# Reading a Binder Against NirD, One Substitution at a Time

Picture the surface first: an exposed strand edge, a few loops beside it, and a short helix carrying a positive charge. This is the face of our target, the nitrite reductase small subunit NirD from *Aliikangiella coralliicola*, that a 64-residue minibinder covers. Every structure and every outcome in this talk is computed; nothing has been measured at the bench.

The target chain, which may be one domain of the protein: MPSENLWTDICDIQDIPPNTGVCAQLNNQQIAIFYLHPEKKLKSIDNFDPIAKASVLSRGIVAEIDGKRVVASPLYKQHFCLDSGRCLQDDEIQVATYQVRMKDNKVQALVIEEEQ

The starting binder: QNVYIYTPKQDKVLNEFLEEKIKQGRSLSESEMEKFLKEKFGFKDEKEIEFMQKMMIEMFVLGQ

Computed backbone of the complex, before any changes:
């Protein structure tokens, strides 16, 4: 359990058209937040594509493969599961996932501050 | 505490700018990127400009 629940406003939900993503930088983290339709759910993973070595995942194509909601990286078309962060093409590759929610038409992300 | 976002709307605007520069056969300098970001979007925060510049550079890589 994080010591503090710090839900941070990211953007208005209208900033994320259906089945697209935004990149958000929170402190020193870049995350990608996707607005999935028709389910109207938000999912978030790292924006950094470890295969492409570039922070591009928010610009990827949202799709569904074998019942999994994924994003296809724009450079190499590797698919990352939006629930687990795992690369479908390479079991050794996984990106972090983040908690996001919609509240009062705002997209929020849960930020956990590191203890010093 | 600072949150910077990069949206599909901004991506479209920046792609159009970059496509214009590529058609002209011109390289894009860091100062040209900064000038465009300030003029088009009105950014004043140095760290926000740096964030947007990084997004533009990675967009250029994708356009290769």
């Amino acid at each position: 359990m994080p010591s503090e629940n710090l839900w941070t406003d990211i953007c208005d939900i209208q900033d994320i058209p259906p089945n697209t993503g935004v990149c958000a930088q929170l402190n020193n983290q870049q995350i990608a937040i996707f607005y999935l339709h028709p389910e109207k759910k938000l999912k978030s993973i790292d924006n950094f594509d470890p295969i492409a070595k570039a922070s591009v995942l928010s610009r990827g194509i949202v799709a569904e493969i074998d019942g999994k909601r994924v994003v296809a990286s724009p450079l190499y078309k590797q698919h990352f599961c939006l629930d687990s962060g795992r690369c479908l093409q390479d079991d050794e590759i996984q990106v972090a996932t983040y908690q996001v929610r919609m509240k009062d038409n705002k997209v929020q992300a849960l930020v956990i501050e590191e203890e010093q | 505490q600072n949150v910077y976002i990069y949206t599909p709307k901004q991506d479209k605007v920046l792609n159009e700018f970059l496509e214009e520069k590529i058609k002209q056969g011109r390289s894009l300098s860091e100062s040209e990127m900064e000038k465009f970001l300030k003029e088009k979007f009105g950014f004043k925060d140095e760290k926000e400009i740096e964030f947007m510049q990084k997004m533009m550079i990675e967009m250029f890589v994708l356009g290769q």

At the start, the binder's first strand runs along the target's strand, where Tyr4 and Tyr6 make backbone hydrogen bonds with the target's Gln25 and Cys23. Binder Pro8 sits by the target's Pro17 and Gly21. From the binder's last helix, Phe51 covers the target's Cys23 and Gln25, while Glu58, Met59 and Leu62 reach toward its Ser55, Val56 and Arg59. Binder Asp11 forms a salt bridge with that same Arg59.

Each mutant is built on the incumbent and replaces it only if it is predicted to be better.

## 1. L62E

Leu62 is on the binder's last helix, against the target's Val56, Arg59, Pro74 and Leu75. The substitution swaps a greasy side chain for an acidic one. The mutant comes out ahead in the prediction and becomes the incumbent. Glu62 now forms a salt bridge with the target's Arg59 and still touches Leu75, while binder Asp11 gives up its own salt bridge to Arg59. Opposite charges meeting at Arg59 probably explain the gain.

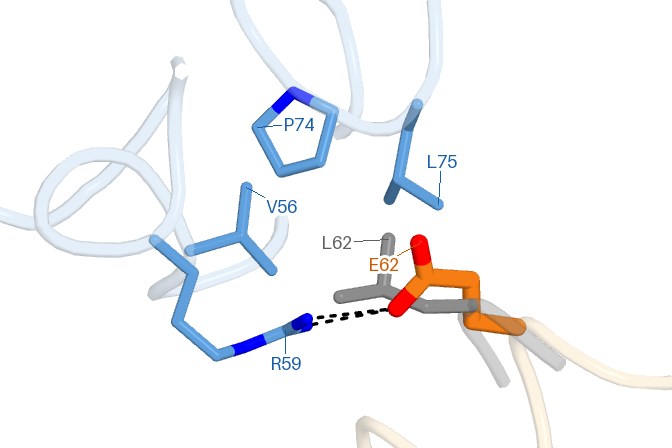
L62E up close, with the old side chain in gray, the new one in orange, and the target's Val56, Arg59, Pro74 and Leu75 in blue. Only one of the repeated predictions is pictured each time, with dashes for its possible hydrogen bonds; only those that persist from model to model count as bonds in the text.

## 2. N15T

Asn15 sits on the binder's first helix and has no lasting contact with the target. Threonine is smaller, and still polar. The predicted effect is neutral, so the incumbent stays. Thr15 doesn't meet the target either, which probably explains why so little changes.

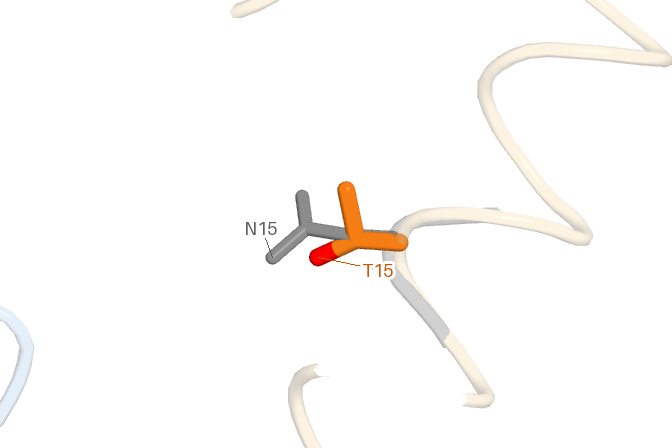
N15T up close, with no target residue near enough to be drawn.

## 3. F51K

Phe51, on the last helix, lies over the target's Cys23 and Gln25. Lysine replaces its ring with a flexible, charged chain. This substitution is predicted to be very harmful, and the incumbent holds. The model no longer finds a reliable placement for the binder, so there are no new contacts to read. Lysine likely can't replace the broad contact of an aromatic ring.

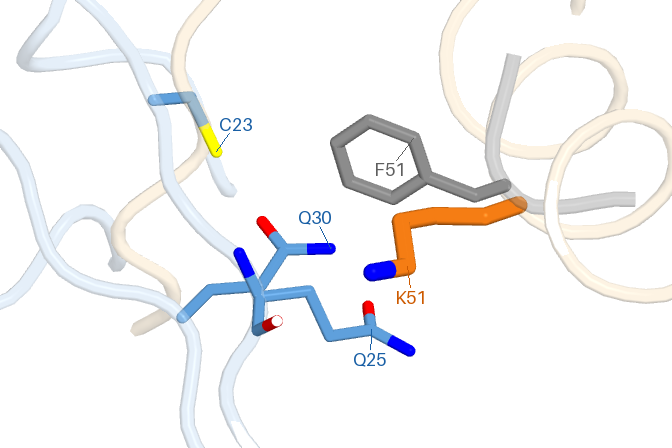
F51K laid onto the earlier design's pose, with the target's Cys23, Gln25 and Gln30.

## 4. F51Q

The same Phe51, with the same two target neighbors, now becomes glutamine: polar, but uncharged. By the score, the mutant is far inferior to the incumbent, which remains in place. Again the predicted complex can't be trusted. Since removing lysine's charge doesn't rescue the position, the missing ring looks like the likelier problem.

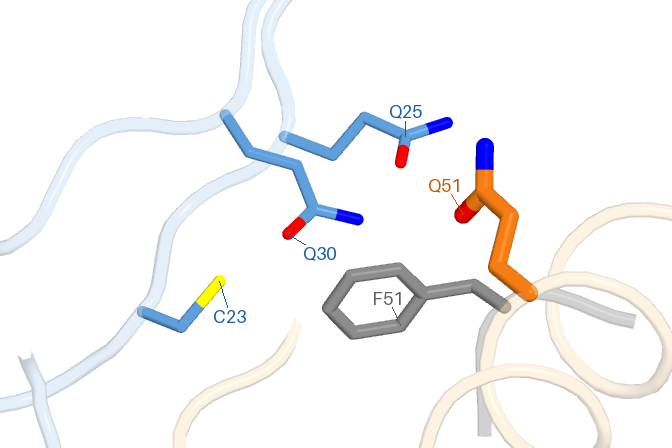
F51Q laid onto the earlier design's pose, with the target's Cys23, Gln25 and Gln30.

## 5. P8G

Pro8 opens the binder's first helix and rests against the target's Pro17 and Gly21. Glycine takes away its side chain altogether. The predicted effect is strongly negative, and the incumbent stays. No dependable pose emerges. Glycine is both smaller and more flexible than proline, and either loss could be to blame.

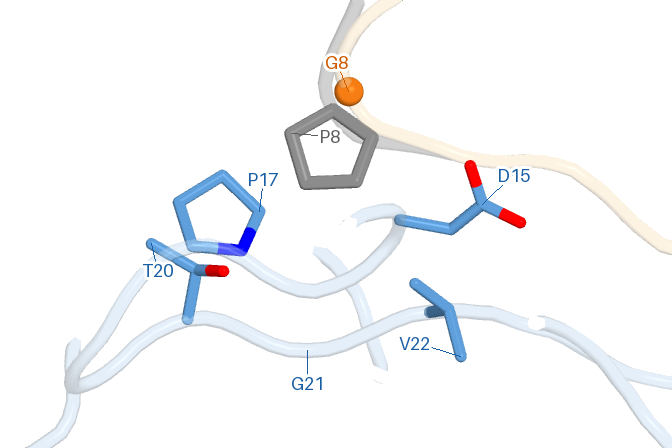
P8G up close, with the target's Asp15, Pro17, Thr20, Gly21 and Val22.

## 6. Q1N + I5L + L37V

Three substitutions arrive together. Gln1, at the binder's start, only grazes the target's Thr8, Asn27 and Glu113. Ile5, on the first strand, is in contact with the target's Ile10, Cys11 and Ala24. Leu37 is away from the interface. The trio comes out behind in the prediction, so the incumbent is kept. Asn1 loses its light contacts, Leu5 shifts to the target's Cys11 and Val22, and binder Glu58 drops a hydrogen bond to the backbone of the target's Ser55. The contacts don't tell us which substitution costs the most.

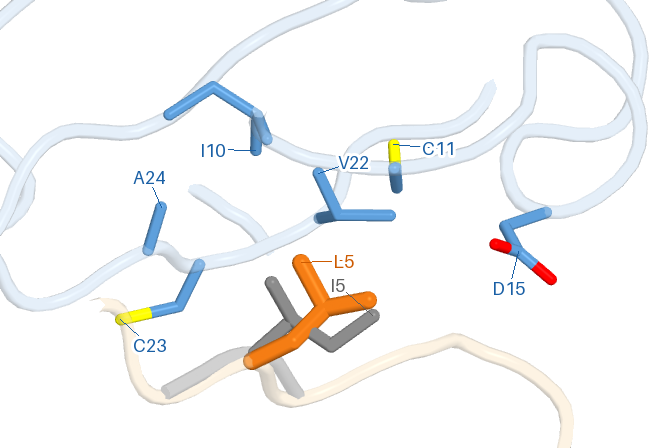
I5L up close, with the target's Ile10, Cys11, Asp15, Val22, Cys23 and Ala24.

## 7. Q1H + Y4F + E62K

Here Gln1 with its glancing contacts becomes histidine, Tyr4 with its backbone hydrogen bond to the target's Gln25 becomes phenylalanine, and Glu62 with its salt bridge to the target's Arg59 becomes lysine. The combination is predicted to be very harmful; the incumbent survives. The binder's placement becomes unreliable. Lysine facing Arg59 would set like charges against each other, a plausible cause, though the other two substitutions can't be cleared.

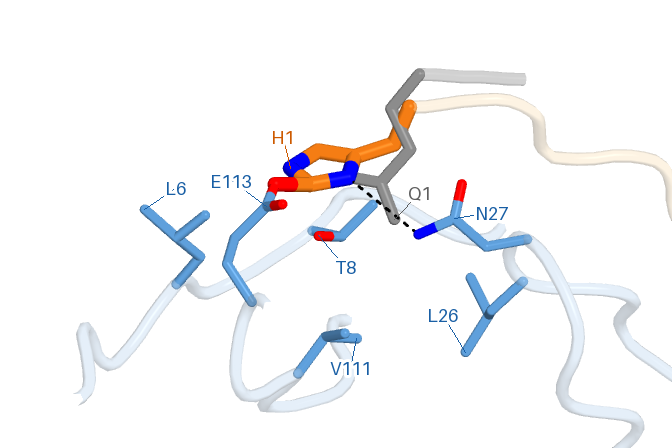
Q1H up close, with the target's Leu6, Thr8, Leu26, Asn27, Val111 and Glu113.

## 8. V61K

Val61 is next door to Glu62 on the last helix, but has no steady contact with the target. Lysine brings length and a positive charge. The mutant is superior by the score and takes over as the incumbent. Yet Lys61 makes no steady contact either, and Glu58 loses its hydrogen bond to the backbone of the target's Ser55. The contacts leave this gain unexplained.

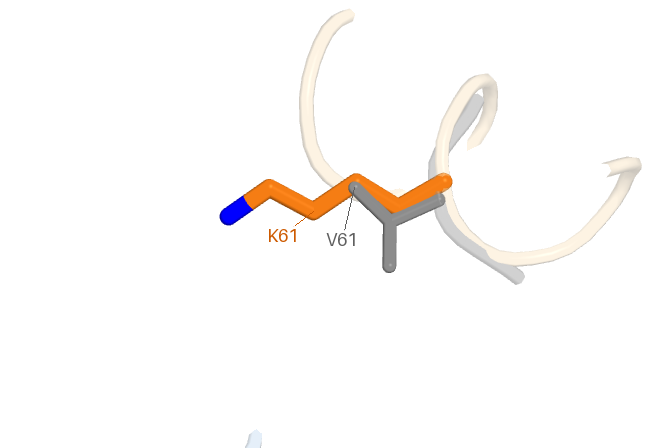
V61K up close, with no target residue near enough to be drawn.

## 9. D11E + F51M + E62M

Asp11, on the first helix, touches the target's Arg59; Phe51 covers the target's Cys23 and Gln25; Glu62 holds the salt bridge to Arg59. They become glutamate, methionine and methionine. The predicted effect is severely negative, and the incumbent stays. No trustworthy pose remains. This mutant removes both the ring at 51 and the charge at 62, so the damage can't be assigned to one of them.

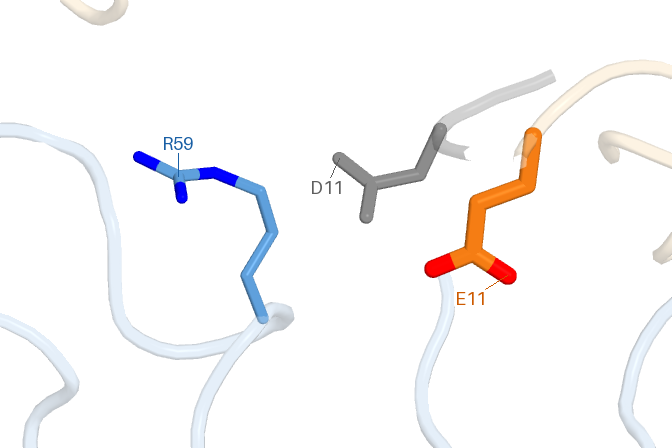
D11E laid onto the earlier design's pose, with the target's Arg59.

## 10. F51S

Phe51 stands alone again, still over the target's Cys23 and Gln25, and this time serine takes its place. The mutant falls far behind in the prediction, leaving the incumbent untouched. The model can't place the binder with confidence. A tiny polar side chain probably leaves much of the ring's former contact area empty.

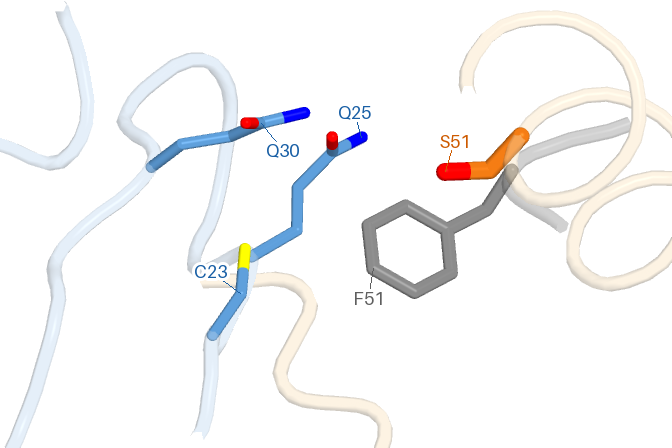
F51S laid onto the earlier design's pose, with the target's Cys23, Gln25 and Gln30.

## 11. F51P

What about proline in place of Phe51 and its contacts with the target's Cys23 and Gln25? It is nonpolar, but compact and rigid. It is predicted to be badly harmful, and the incumbent continues. Once more the pose is unreliable. Proline lacks the ring and tends to disrupt a helix, so its failure may have two sources.

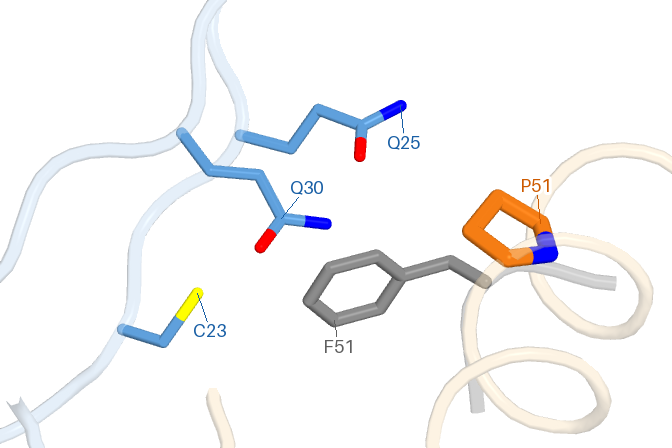
F51P laid onto the earlier design's pose, with the target's Cys23, Gln25 and Gln30.

## 12. F51L

Leucine is a gentler test of Phe51's place over the target's Cys23 and Gln25, because it stays greasy and suits a helix. Even so, the mutant is far inferior by the score, and the incumbent stands. The complex again lacks a credible pose. Greasiness alone seems not to be enough; the size and flatness of the aromatic ring appear to matter.

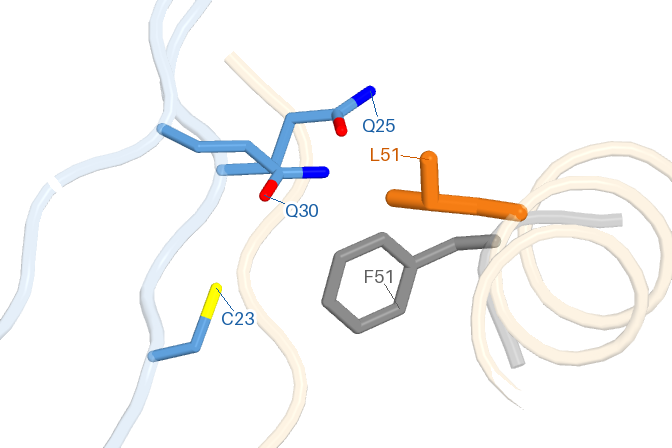
F51L laid onto the earlier design's pose, with the target's Cys23, Gln25 and Gln30.

## 13. E62D

Glu62 pairs with the target's Arg59 and touches its Leu75. Aspartate keeps the negative charge on a shorter side chain. The mutant comes out behind, though not drastically, and the incumbent remains. Asp62 keeps both the salt bridge and the Leu75 contact, so the listed contacts don't account for the loss; shorter reach is a possible reason.

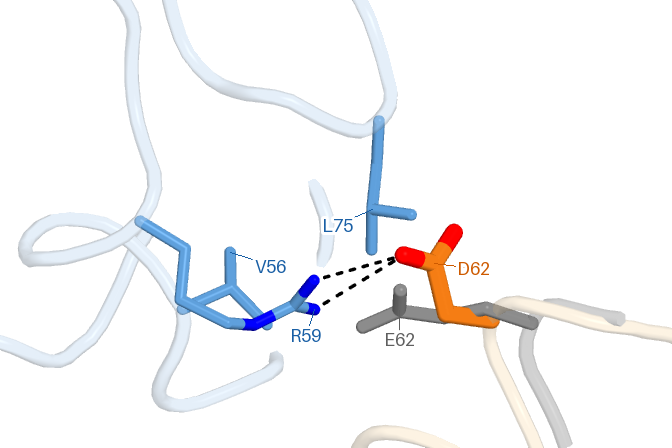
E62D up close, with the target's Val56, Arg59 and Leu75.

## 14. P8Y

Back to Pro8, beside the target's Pro17 and Gly21, now replaced by a large aromatic residue. The predicted effect is heavily negative, so the incumbent stays. Tyr8 has no steady contact with the target. Elsewhere, Phe51 gains the target's Gln30 while Asp11 loses Arg59. Tyrosine is probably too bulky for the place proline fills.

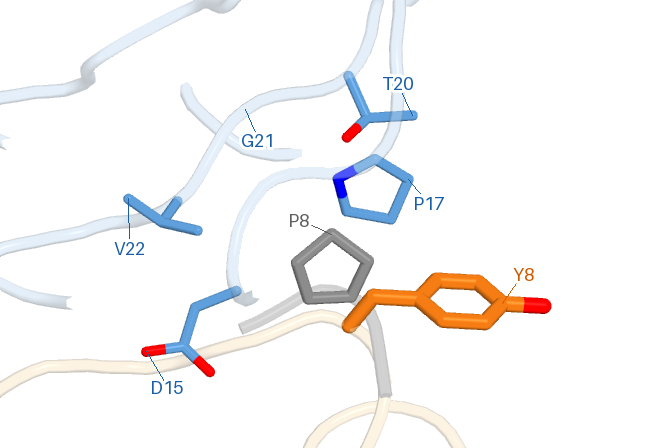
P8Y up close, with the target's Asp15, Pro17, Thr20, Gly21 and Val22.

## 15. Y6V + E58S + G63L

Tyr6 makes a backbone hydrogen bond with the target's Cys23 and lays its side chain against Arg59. Glu58 grazes the target's Ala54, and Gly63 touches nothing steadily. They become valine, serine and leucine. Together they are predicted to be very harmful, and the incumbent holds. Val6 keeps the backbone bond but loses Arg59, Ser58 makes only light contacts, and binder Thr7 moves from the target's Val22 to its Asp15. Losing the tyrosine ring may contribute, but the trio can't be untangled.

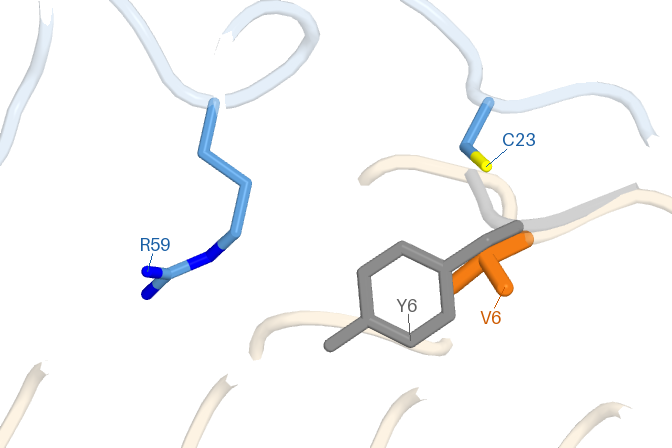
Y6V up close, with the target's Cys23 and Arg59.

## 16. P8S

Serine is close to proline in size, but polar and less rigid. It replaces Pro8 at the target's Pro17 and Gly21. The mutant is far behind in the prediction; the incumbent is retained. Ser8 only brushes Pro17, Thr20 and Gly21, and Asp11 loses the target's Arg59, despite new contacts from binder Ile5 and Thr7. Serine probably gives the target's Pro17 too little nonpolar surface.

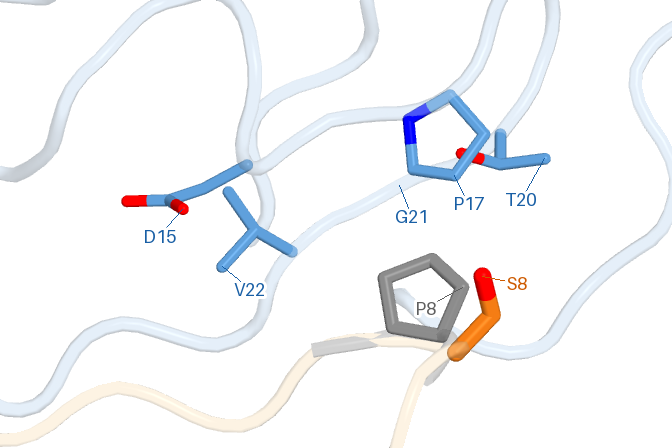
P8S up close, with the target's Asp15, Pro17, Thr20, Gly21 and Val22.

## 17. D11N

Asp11 lies against the target's Arg59. Asparagine has nearly the same shape without the charge. The substitution is predicted to be harmless, with no real change either way, and the incumbent stays. Asn11 touches Arg59 only lightly. Glu62 already supplies a negative charge there, which may make a second one dispensable.

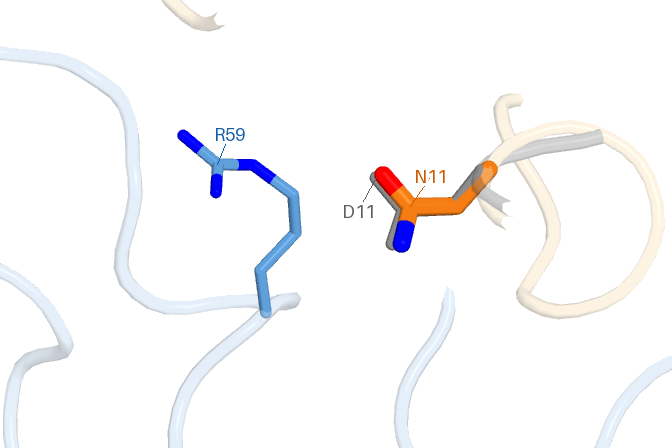
D11N up close, with the target's Arg59.

## 18. Q1S + I5L + K54D

Gln1 now hydrogen-bonds to the target's Asn27, Ile5 touches its Ile10, Cys11 and Ala24, and Lys54 on the last helix has no steady contact. They become serine, leucine and aspartate. The mutant comes out ahead in the prediction and becomes the incumbent. Ser1 only skims Asn27 and Glu113, Leu5 moves to the target's Cys11 and Val22, Asp54 touches nothing steadily, and Glu58 gains Val56. That added contact may help, but the credit can't be divided among the three.

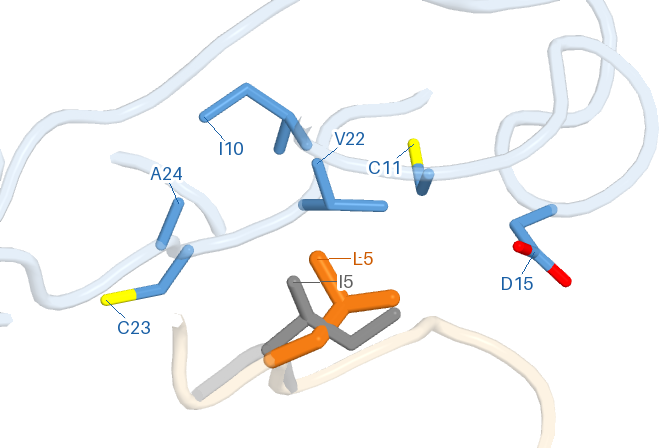
I5L up close, with the target's Ile10, Cys11, Asp15, Val22, Cys23 and Ala24.

## The design that remains

The last incumbent is the overall best, predicted to be far better than the start. It carries Q1S, I5L, K54D, V61K and L62E.

The final binder: SNVYLYTPKQDKVLNEFLEEKIKQGRSLSESEMEKFLKEKFGFKDEKEIEFMQDMMIEMFKEGQ

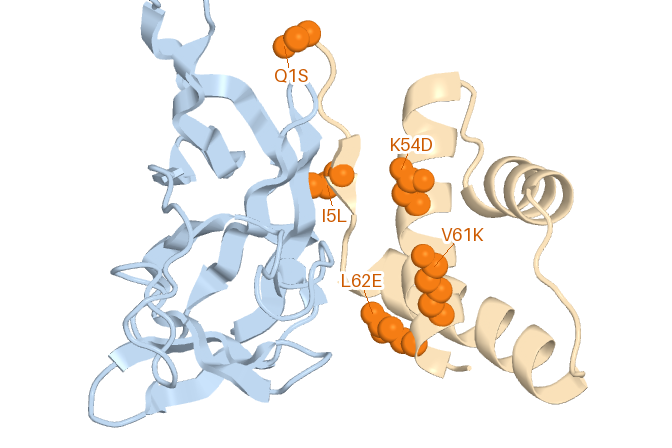
The whole final complex, with the target in pale blue, the binder in pale orange, and the side chains that differ from the start as orange spheres.

## What this target wants from a binder

The predictions favor an aromatic anchor over the target's Cys23 and Gln25. At binder position 51, lysine, glutamine, serine, proline and leucine each fail alone, so keep phenylalanine. Methionine fails only in company, which leaves it less certain.

Beside the target's Pro17 and Gly21, they favor proline at position 8. Glycine, serine and tyrosine all do much worse, so avoid side chains that are missing, polar or bulky.

Facing the target's Arg59, position 62 wants a negative charge with glutamate's length: leucine and aspartate both rank behind it. Lysine and methionine appear only in losing combinations, but neither offers that charge. Position 11 is more tolerant, accepting aspartate or asparagine once Glu62 is present.

Along the strand, Tyr4 and Tyr6 supply backbone hydrogen bonds to the target; whether their side chains are essential remains untested in isolation. At position 5, leucine appears in one losing and one winning combination, so its own value is open. Finally, Lys61 is favored without touching the target steadily: a reminder that contacts alone don't explain every prediction.